User: Which surface of this bacterial nucleotidyltransferase domain-containing protein does my nanobody cover?

Target: MALEAPIDIDPRDWADVLRILREQMPGLEVWAFGSHARRAAKPYSDLDLALRTRQPLTLAQLASITDAFETSDLSIRVDVVDWAATSEAFRRIIERDRVVVQAAA

Starting nanobody: QVQLVESGGGLVQAGGSLRLSCAASGRLPSNPMFGWFRQAPGKEREFVAVVNWETGSTDYAHSVKGRFTISRDNAKNTVYLQMNSLKPEDTAVYYCAVSFITDGGPVRLYWGQGTQVTVSS

Modelled complex:
Amino acid sequence: MALEAPIDIDPRDWADVLRILREQMPGLEVWAFGSHARRAAKPYSDLDLALRTRQPLTLAQLASITDAFETSDLSIRVDVVDWAATSEAFRRIIERDRVVVQAAA
Amino acid sequence: QVQLVESGGGLVQAGGSLRLSCAASGRLPSNPMFGWFRQAPGKEREFVAVVNWETGSTDYAHSVKGRFTISRDNAKNTVYLQMNSLKPEDTAVYYCAVSFITDGGPVRLYWGQGTQVTVSS
């Protein structure tokens, strides 16, 4: 268990993010990118997560993970990107700033 | 920006049929996924059916497979759920949902208001 977040995030929010990812996307590599990963987040900046999927998420999977974030005690909103469904151009943007927040298993 | 309006719910006897409609308004980006979910009182919302708008590919929850059919009408920006051989356990509020990728890459998921389906024994 990481004692400090590898990104710019409130420690309480970090704990909830890790729990949700472990529950919803066990074993899936997940990257943070954008302002939190660059340590340039402003108050209430959205957390951007890239889910390193091999196949596009199903609608059921999307509903489950978005509901988990929406119903949590997070102080910030979380945007998810489905890597398998993302353009090459946007993948390059993600890769530029990426920080691994959940390792593949 | 996208709005979903469900219709077609109501009261029906077991063994009967209903057809739900979900009309989408607003701009639909490329490759949306449309689906139906349902929520019975005191239960979590559960997946029912999905159609990929671009490909027409469908999938169903095991509990409804063979009884329910999802379809789309491109001209009306509408998806349908044909529900046959209805059972009392199908009683729920049915929600339409759409997911799509925004210009910035994040996935968005929008929900309709829900329509009540009640199946009497």
């Amino acid at each position: 268990m990481a004692l400090e977040a590898p990104i710019d995030i409130d420690p309480r929010d970090w704990a909830d993010v890790l729990r949700i990812l472990r529950e919803q996307m066990p074993g899936l590599e997940v990257w943070a990118f954008g302002s939190h990963a660059r340590r340039a987040a402003k108050p209430y900046s959205d957390l951007d997560l890239a889910l390193r999927t091999r196949q596009p998420l199903t609608l059921a999977q999307l509903a489950s993970i978005t509901d988990a974030f929406e119903t949590s005690d997070l102080s910030i909103r979380v945007d998810v990107v489905d890597w398998a469904a993302t353009s090459e151009a946007f993948r390059r943007i993600i890769e530029r700033d990426r920080v691994v927040v959940q390792a593949a298993a | 920006q996208v709005q979903l309006v469900e219709s077609g719910g109501g009261l029906v006897q077991a063994g009967g049929s209903l057809r739900l409609s979900c009309a989408a308004s607003g701009r639909l980006p490329s490759n949306p996924m449309f689906g139906w979910f349902r929520q019975a009182p005191g239960k979590e919302r559960e997946f029912v059916a999905v159609v990929n708008w671009e490909t027409g590919s469908t999938d169903y929850a095991h509990s409804v497979k063979g009884r329910f059919t999802i379809s789309r009408d491109n001209a009306k920006n509408t998806v349908y759920l044909q529900m046959n051989s209805l059972k009392p356990e199908d009683t729920a509020v049915y929600y339409c949902a759409v997911s799509f990728i925004t210009d910035g890459g994040p996935v968005r998921l929008y929900w309709g208001q829900g329509t009540q389906v009640t199946v009497s024994s």

Reply: It covers a helix and a neighbouring strand. Numbering each chain sequentially, binder F37, F47, V50, L109 and W111 cover the target helix at L59, A60 and A63. In CDR3, P106, V107 and R108 follow target strand residues D79 to V81, while I101 rests on target A85. All structures and binding changes here are computed, and none is confirmed by measurement.

User: How does V50->L with L109->I compare with the starting design?

Reply: This mutant probably underperforms it by a wide margin. Originally, binder V50 meets target L59 and binder L109 meets target A63. The mutant cannot be placed reliably, so its contacts are unknown and neither edit can be singled out. The starting design remains the current lead.

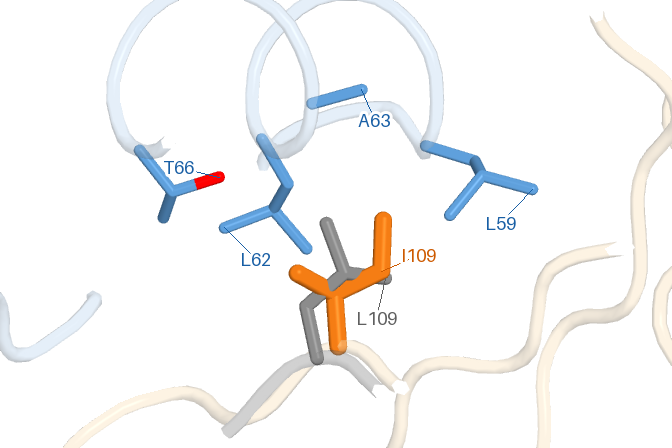
L109->I beside target L59, L62, A63 and T66, with the old side chain gray, the new one orange and target residues blue. Here and below, any dashes link polar atoms that lie close in one sampled model; the discussion ignores those that don't recur across predictions.

User: Might L109->N be expected to bind more poorly?

Reply: Yes, far poorer binding is expected. No dependable pose emerges, but a polar amide plausibly makes a poor substitute for leucine against the methyl group of target A63. The edit is dropped.

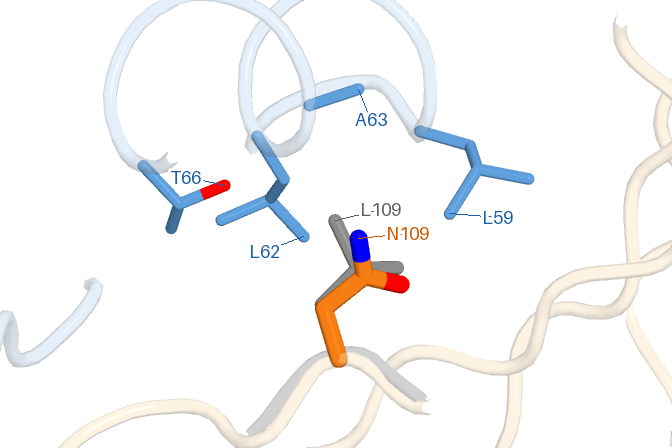
L109->N laid onto the earlier design's pose, near target L59, L62, A63 and T66.

User: Does M33->R weaken or strengthen predicted binding?

Reply: It strengthens it, by prediction. In CDR1, methionine only grazes target L59, whereas arginine hydrogen-bonds to the backbone of target L57. Binder R45 also gains a salt bridge with target D67. Both polar links may contribute, and this mutant becomes the current lead.

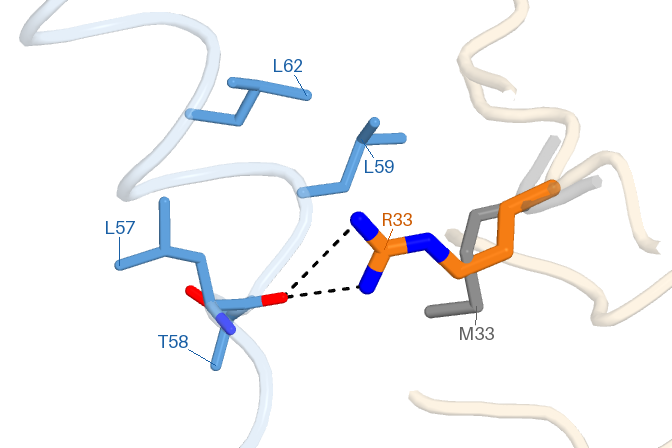
M33->R with target L57, T58, L59 and L62.

User: If the current lead carried G104->S and V107->A, would modelled binding get stronger?

Reply: No, it should stay about the same. Binder position 104 still just brushes target F90. Alanine keeps valine's contact with target L62 and its backbone hydrogen bond with target V80, suggesting that valine's extra bulk is dispensable. Binder D103 gains contacts with target T86 and S87, while binder I101 loses its hold on target A85. Neither edit is kept.

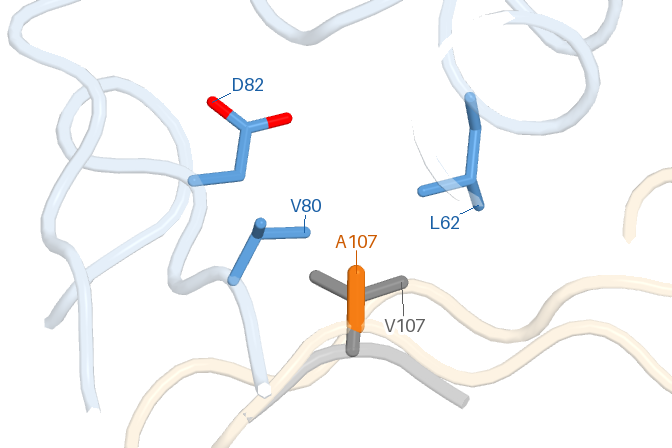
V107->A with target L62, V80 and D82.

User: Characterise the effect of G104->S alone.

Reply: Neutral: predicted binding is unaltered. Like glycine, serine at this CDR3 position hardly reaches target F90, and no new contact appears. The current lead stands.

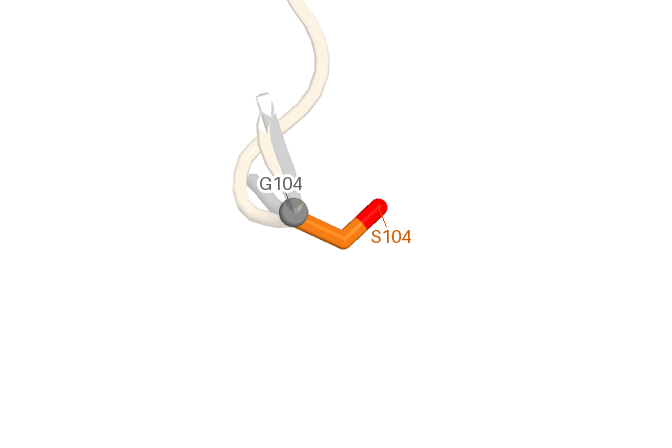
G104->S, with no target residue close enough to draw.

User: Evaluate G105->L with R108->H against the current lead.

Reply: It probably underperforms, so both edits are discarded. Binder R108 forms a salt bridge with target D79, whereas the shorter, mostly neutral histidine only skims target L62, R77 and D79. Binder G105 lightly touches target V81 and F90, and leucine retains just the V81 touch. Binder D103 gains hydrogen bonds to target S87. The lost charge pair may matter, but either edit could be responsible.

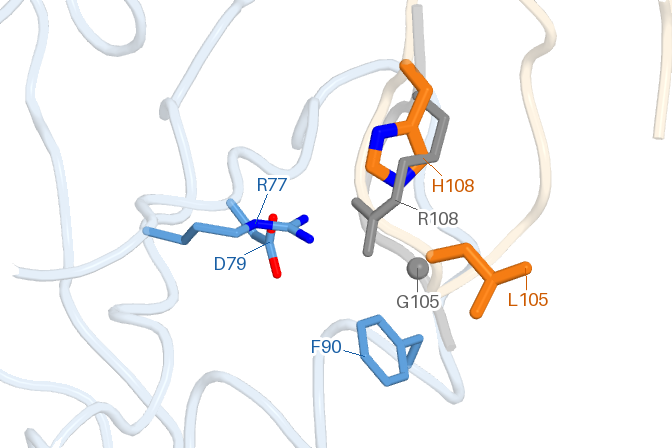
R108->H and G105->L with target R77, D79 and F90.

User: Should P106->L be expected to bind more poorly?

Reply: No, predicted binding is similar. Proline lies against target D79 and V81, and leucine keeps only D79. Neighbouring binder V107 now presses against target V80, V81 and D82, which may compensate. The current lead is unchanged.

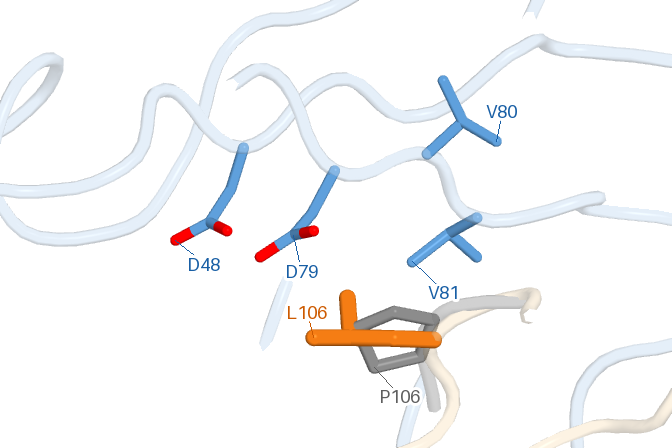
P106->L with target D48, D79, V80 and V81.

User: Is R108->K predicted to weaken or strengthen binding?

Reply: Neither; computed binding is steady. Lysine preserves the salt bridge with target D79, and binder V107 adds contact with target V80. A positive charge on a long side chain seems sufficient here. With no advantage from the edit, arginine stays.

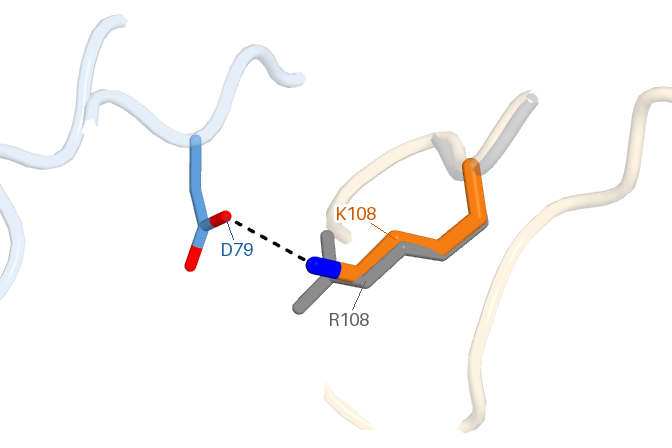
R108->K with target D79.

User: With G105->A and R108->Y, would predicted binding get stronger?

Reply: No, it is expected to weaken instead. Uncharged tyrosine gives up the salt bridge and merely brushes target L62 and D79. Alanine grazes target V80 and V81 rather than V81 and F90, and binder D103 again hydrogen-bonds to target S87. Losing the charge may hurt, but the two edits are entangled, and neither is carried forward.

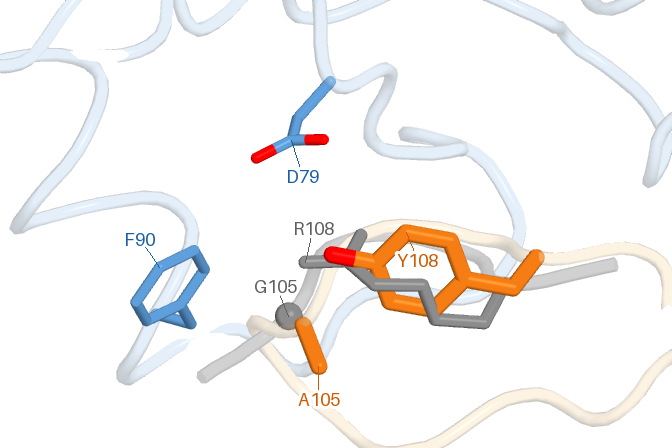
R108->Y and G105->A with target D79 and F90.

User: What is the effect of R33->G with S99->I?

Reply: Strongly unfavourable: modelled binding suffers badly. Glycine loses the hydrogen bond to target L57 and only skims L59. In CDR3, serine's faint contacts with target L59 and L62 give way to isoleucine sitting against L62 and A63. The pose shifts: binder P106 gains target F90 and binder L109 gains target T66 and D67, but binder F37 loses target L59 and A60, and binder I101 loses target A85. A missing anchor, added bulk or both may displace the nanobody. Both edits are dropped.

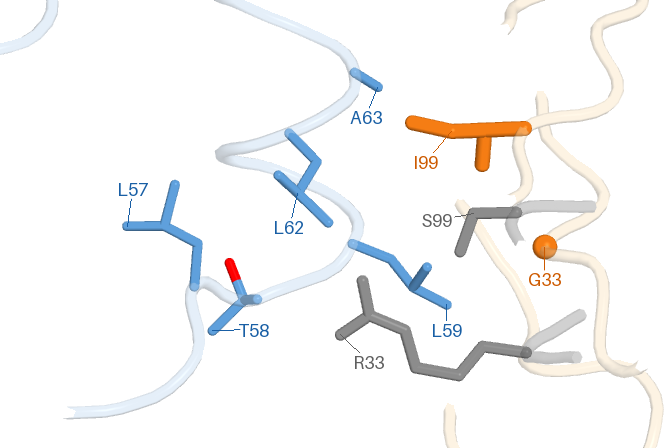
S99->I and R33->G with target L57, T58, L59, L62 and A63.

User: How does G105->K compare with the current lead?

Reply: It probably falls short, so glycine stays. Lysine keeps a marginal contact with target V81 and loses the one with F90, although binder D103 gains hydrogen bonds to target S87. The contacts explain little; perhaps the loop needs glycine's backbone freedom.

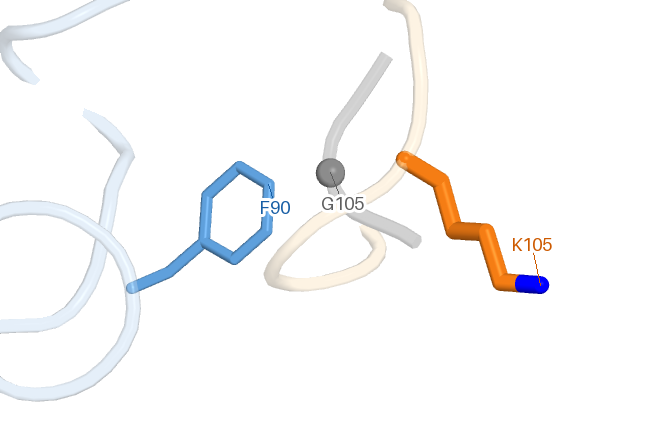
G105->K with target F90.

User: Might G105->I be expected to bind more poorly?

Reply: Yes, poorer binding is expected, and the edit is set aside. Glycine's light touches on target V81 and F90 vanish with no stable replacement, though binder L109 gains target L59. Charged and hydrophobic substitutes both fare worse, which points to loop shape or limited room.

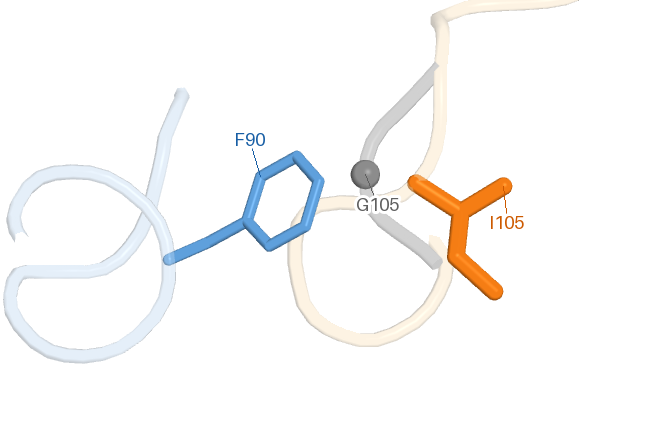
G105->I with target F90.

User: Does I101->T weaken or strengthen computed binding?

Reply: Neither; the prediction holds steady. The smaller threonine scarcely reaches target A85, where isoleucine rests. Binder G104 gains a backbone hydrogen bond with target S87, and binder P106 trades target D79 for F90. The A85 contact seems minor or replaceable, and the current lead is retained.

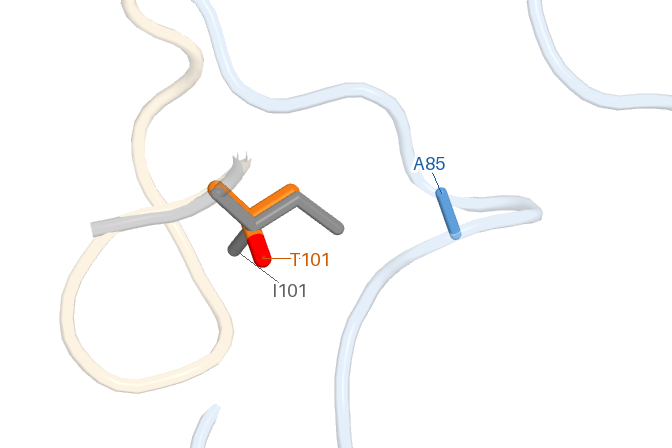
I101->T with target A85.

User: If the binder carried L109->V, would modelled binding get stronger?

Reply: No, it is predicted to weaken sharply. In the current lead, leucine spans target L62 and A63. Valine reaches only L62, and the salt bridge between binder R45 and target D67 disappears. Being hydrophobic is apparently not enough: leucine's length and shape seem to matter, and it stays.

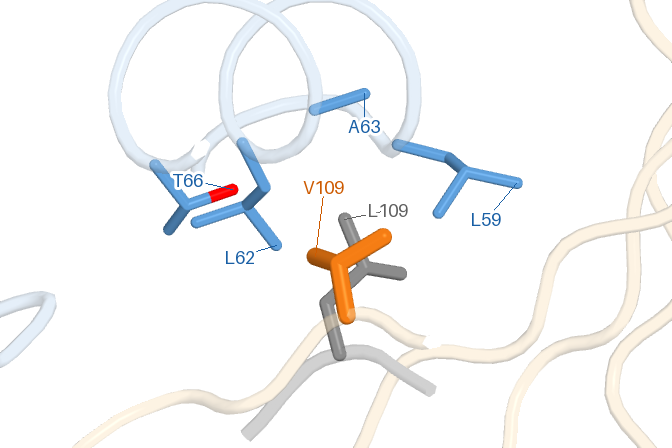
L109->V with target L59, L62, A63 and T66.

User: Characterise R108->Y together with L109->Y.

Reply: Very unfavourable: predicted binding falls steeply. The edits replace the charge that pairs with target D79 and the leucine that fits target L62 and A63. Tyrosine may be too bulky against the helix, but without a trustworthy pose that remains a guess. Neither edit is kept.

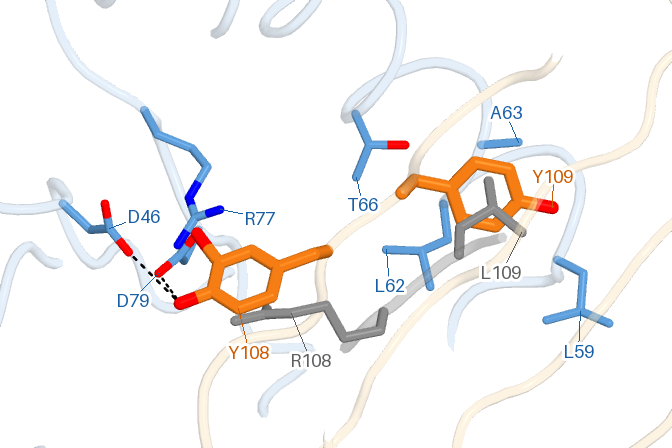
L109->Y and R108->Y with target residues including L62, A63, R77 and D79.

User: Evaluate P106->F with V107->A against the current lead.

Reply: This mutant probably outperforms it and becomes the current lead. Where proline meets target D79 and V81, phenylalanine also reaches target F33, D48 and F90. Alanine preserves the contact with target L62 and the backbone bond to V80, while binder I101 loses target A85. A ring settling among aromatic neighbours is a plausible cause, though no mutant isolates either edit.

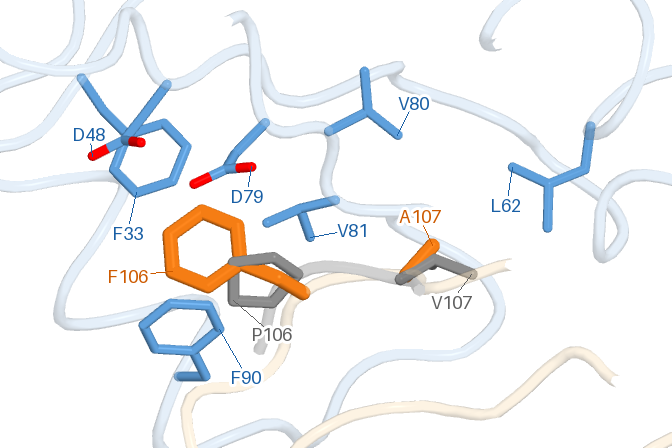
P106->F and V107->A with target F33, D48, L62, D79, V80, V81 and F90.

User: On this current lead, might G104->S be expected to bind more poorly?

Reply: No, it is predicted to bind better, and the edit is kept. Serine, like glycine, only grazes target F90, but the backbone of binder G105 gains a hydrogen bond to target T86. The same edit is neutral in the earlier background, so its benefit may depend on how the loop sits with binder F106 and A107.

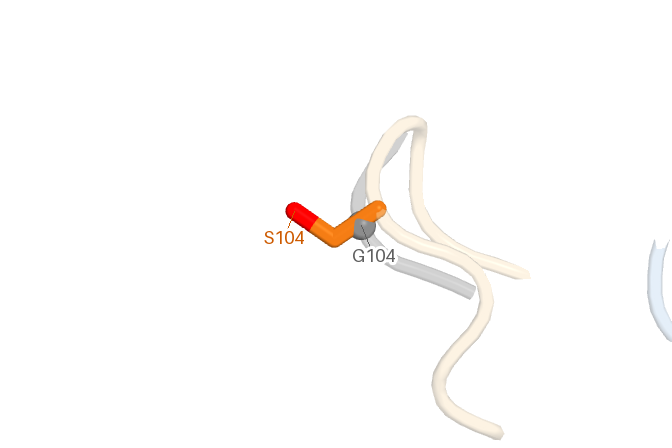
G104->S, with no target residue near enough to show.

User: Which design is best overall?

Reply: The one carrying M33->R, G104->S, P106->F and V107->A. It is predicted to bind far better than the start, with a confidently modelled interface in which binder I101 again rests on target A85.

Final sequence: QVQLVESGGGLVQAGGSLRLSCAASGRLPSNPRFGWFRQAPGKEREFVAVVNWETGSTDYAHSVKGRFTISRDNAKNTVYLQMNSLKPEDTAVYYCAVSFITDSGFARLYWGQGTQVTVSS

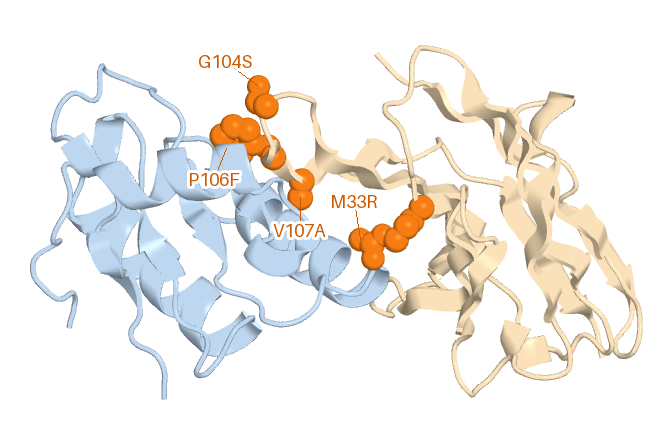
The final complex, with the target pale blue, the binder pale orange and side chains that differ from the start as orange spheres.

User: What does this target want from a binder?

Reply: The predictions favour hydrophobic cover for the target helix from L59 to A63, supplied by binder F37, F47, V50, W111 and notably leucine at 109. Beside it, they favour arginine at binder 33, reaching the backbone of target L57.

Along the strand, they favour arginine or lysine at binder 108 opposite target D79, and a backbone hydrogen bond from binder 107 to target V80. Phenylalanine at binder 106, paired with alanine at 107, suits the patch around target F33, V81 and F90, and in that setting serine at binder 104 helps.

They argue against replacing binder L109, even with valine, or giving binder G105 a side chain. Removing the charge at binder 108, or losing R33 while enlarging S99, also looks costly, though that evidence comes only from combined edits.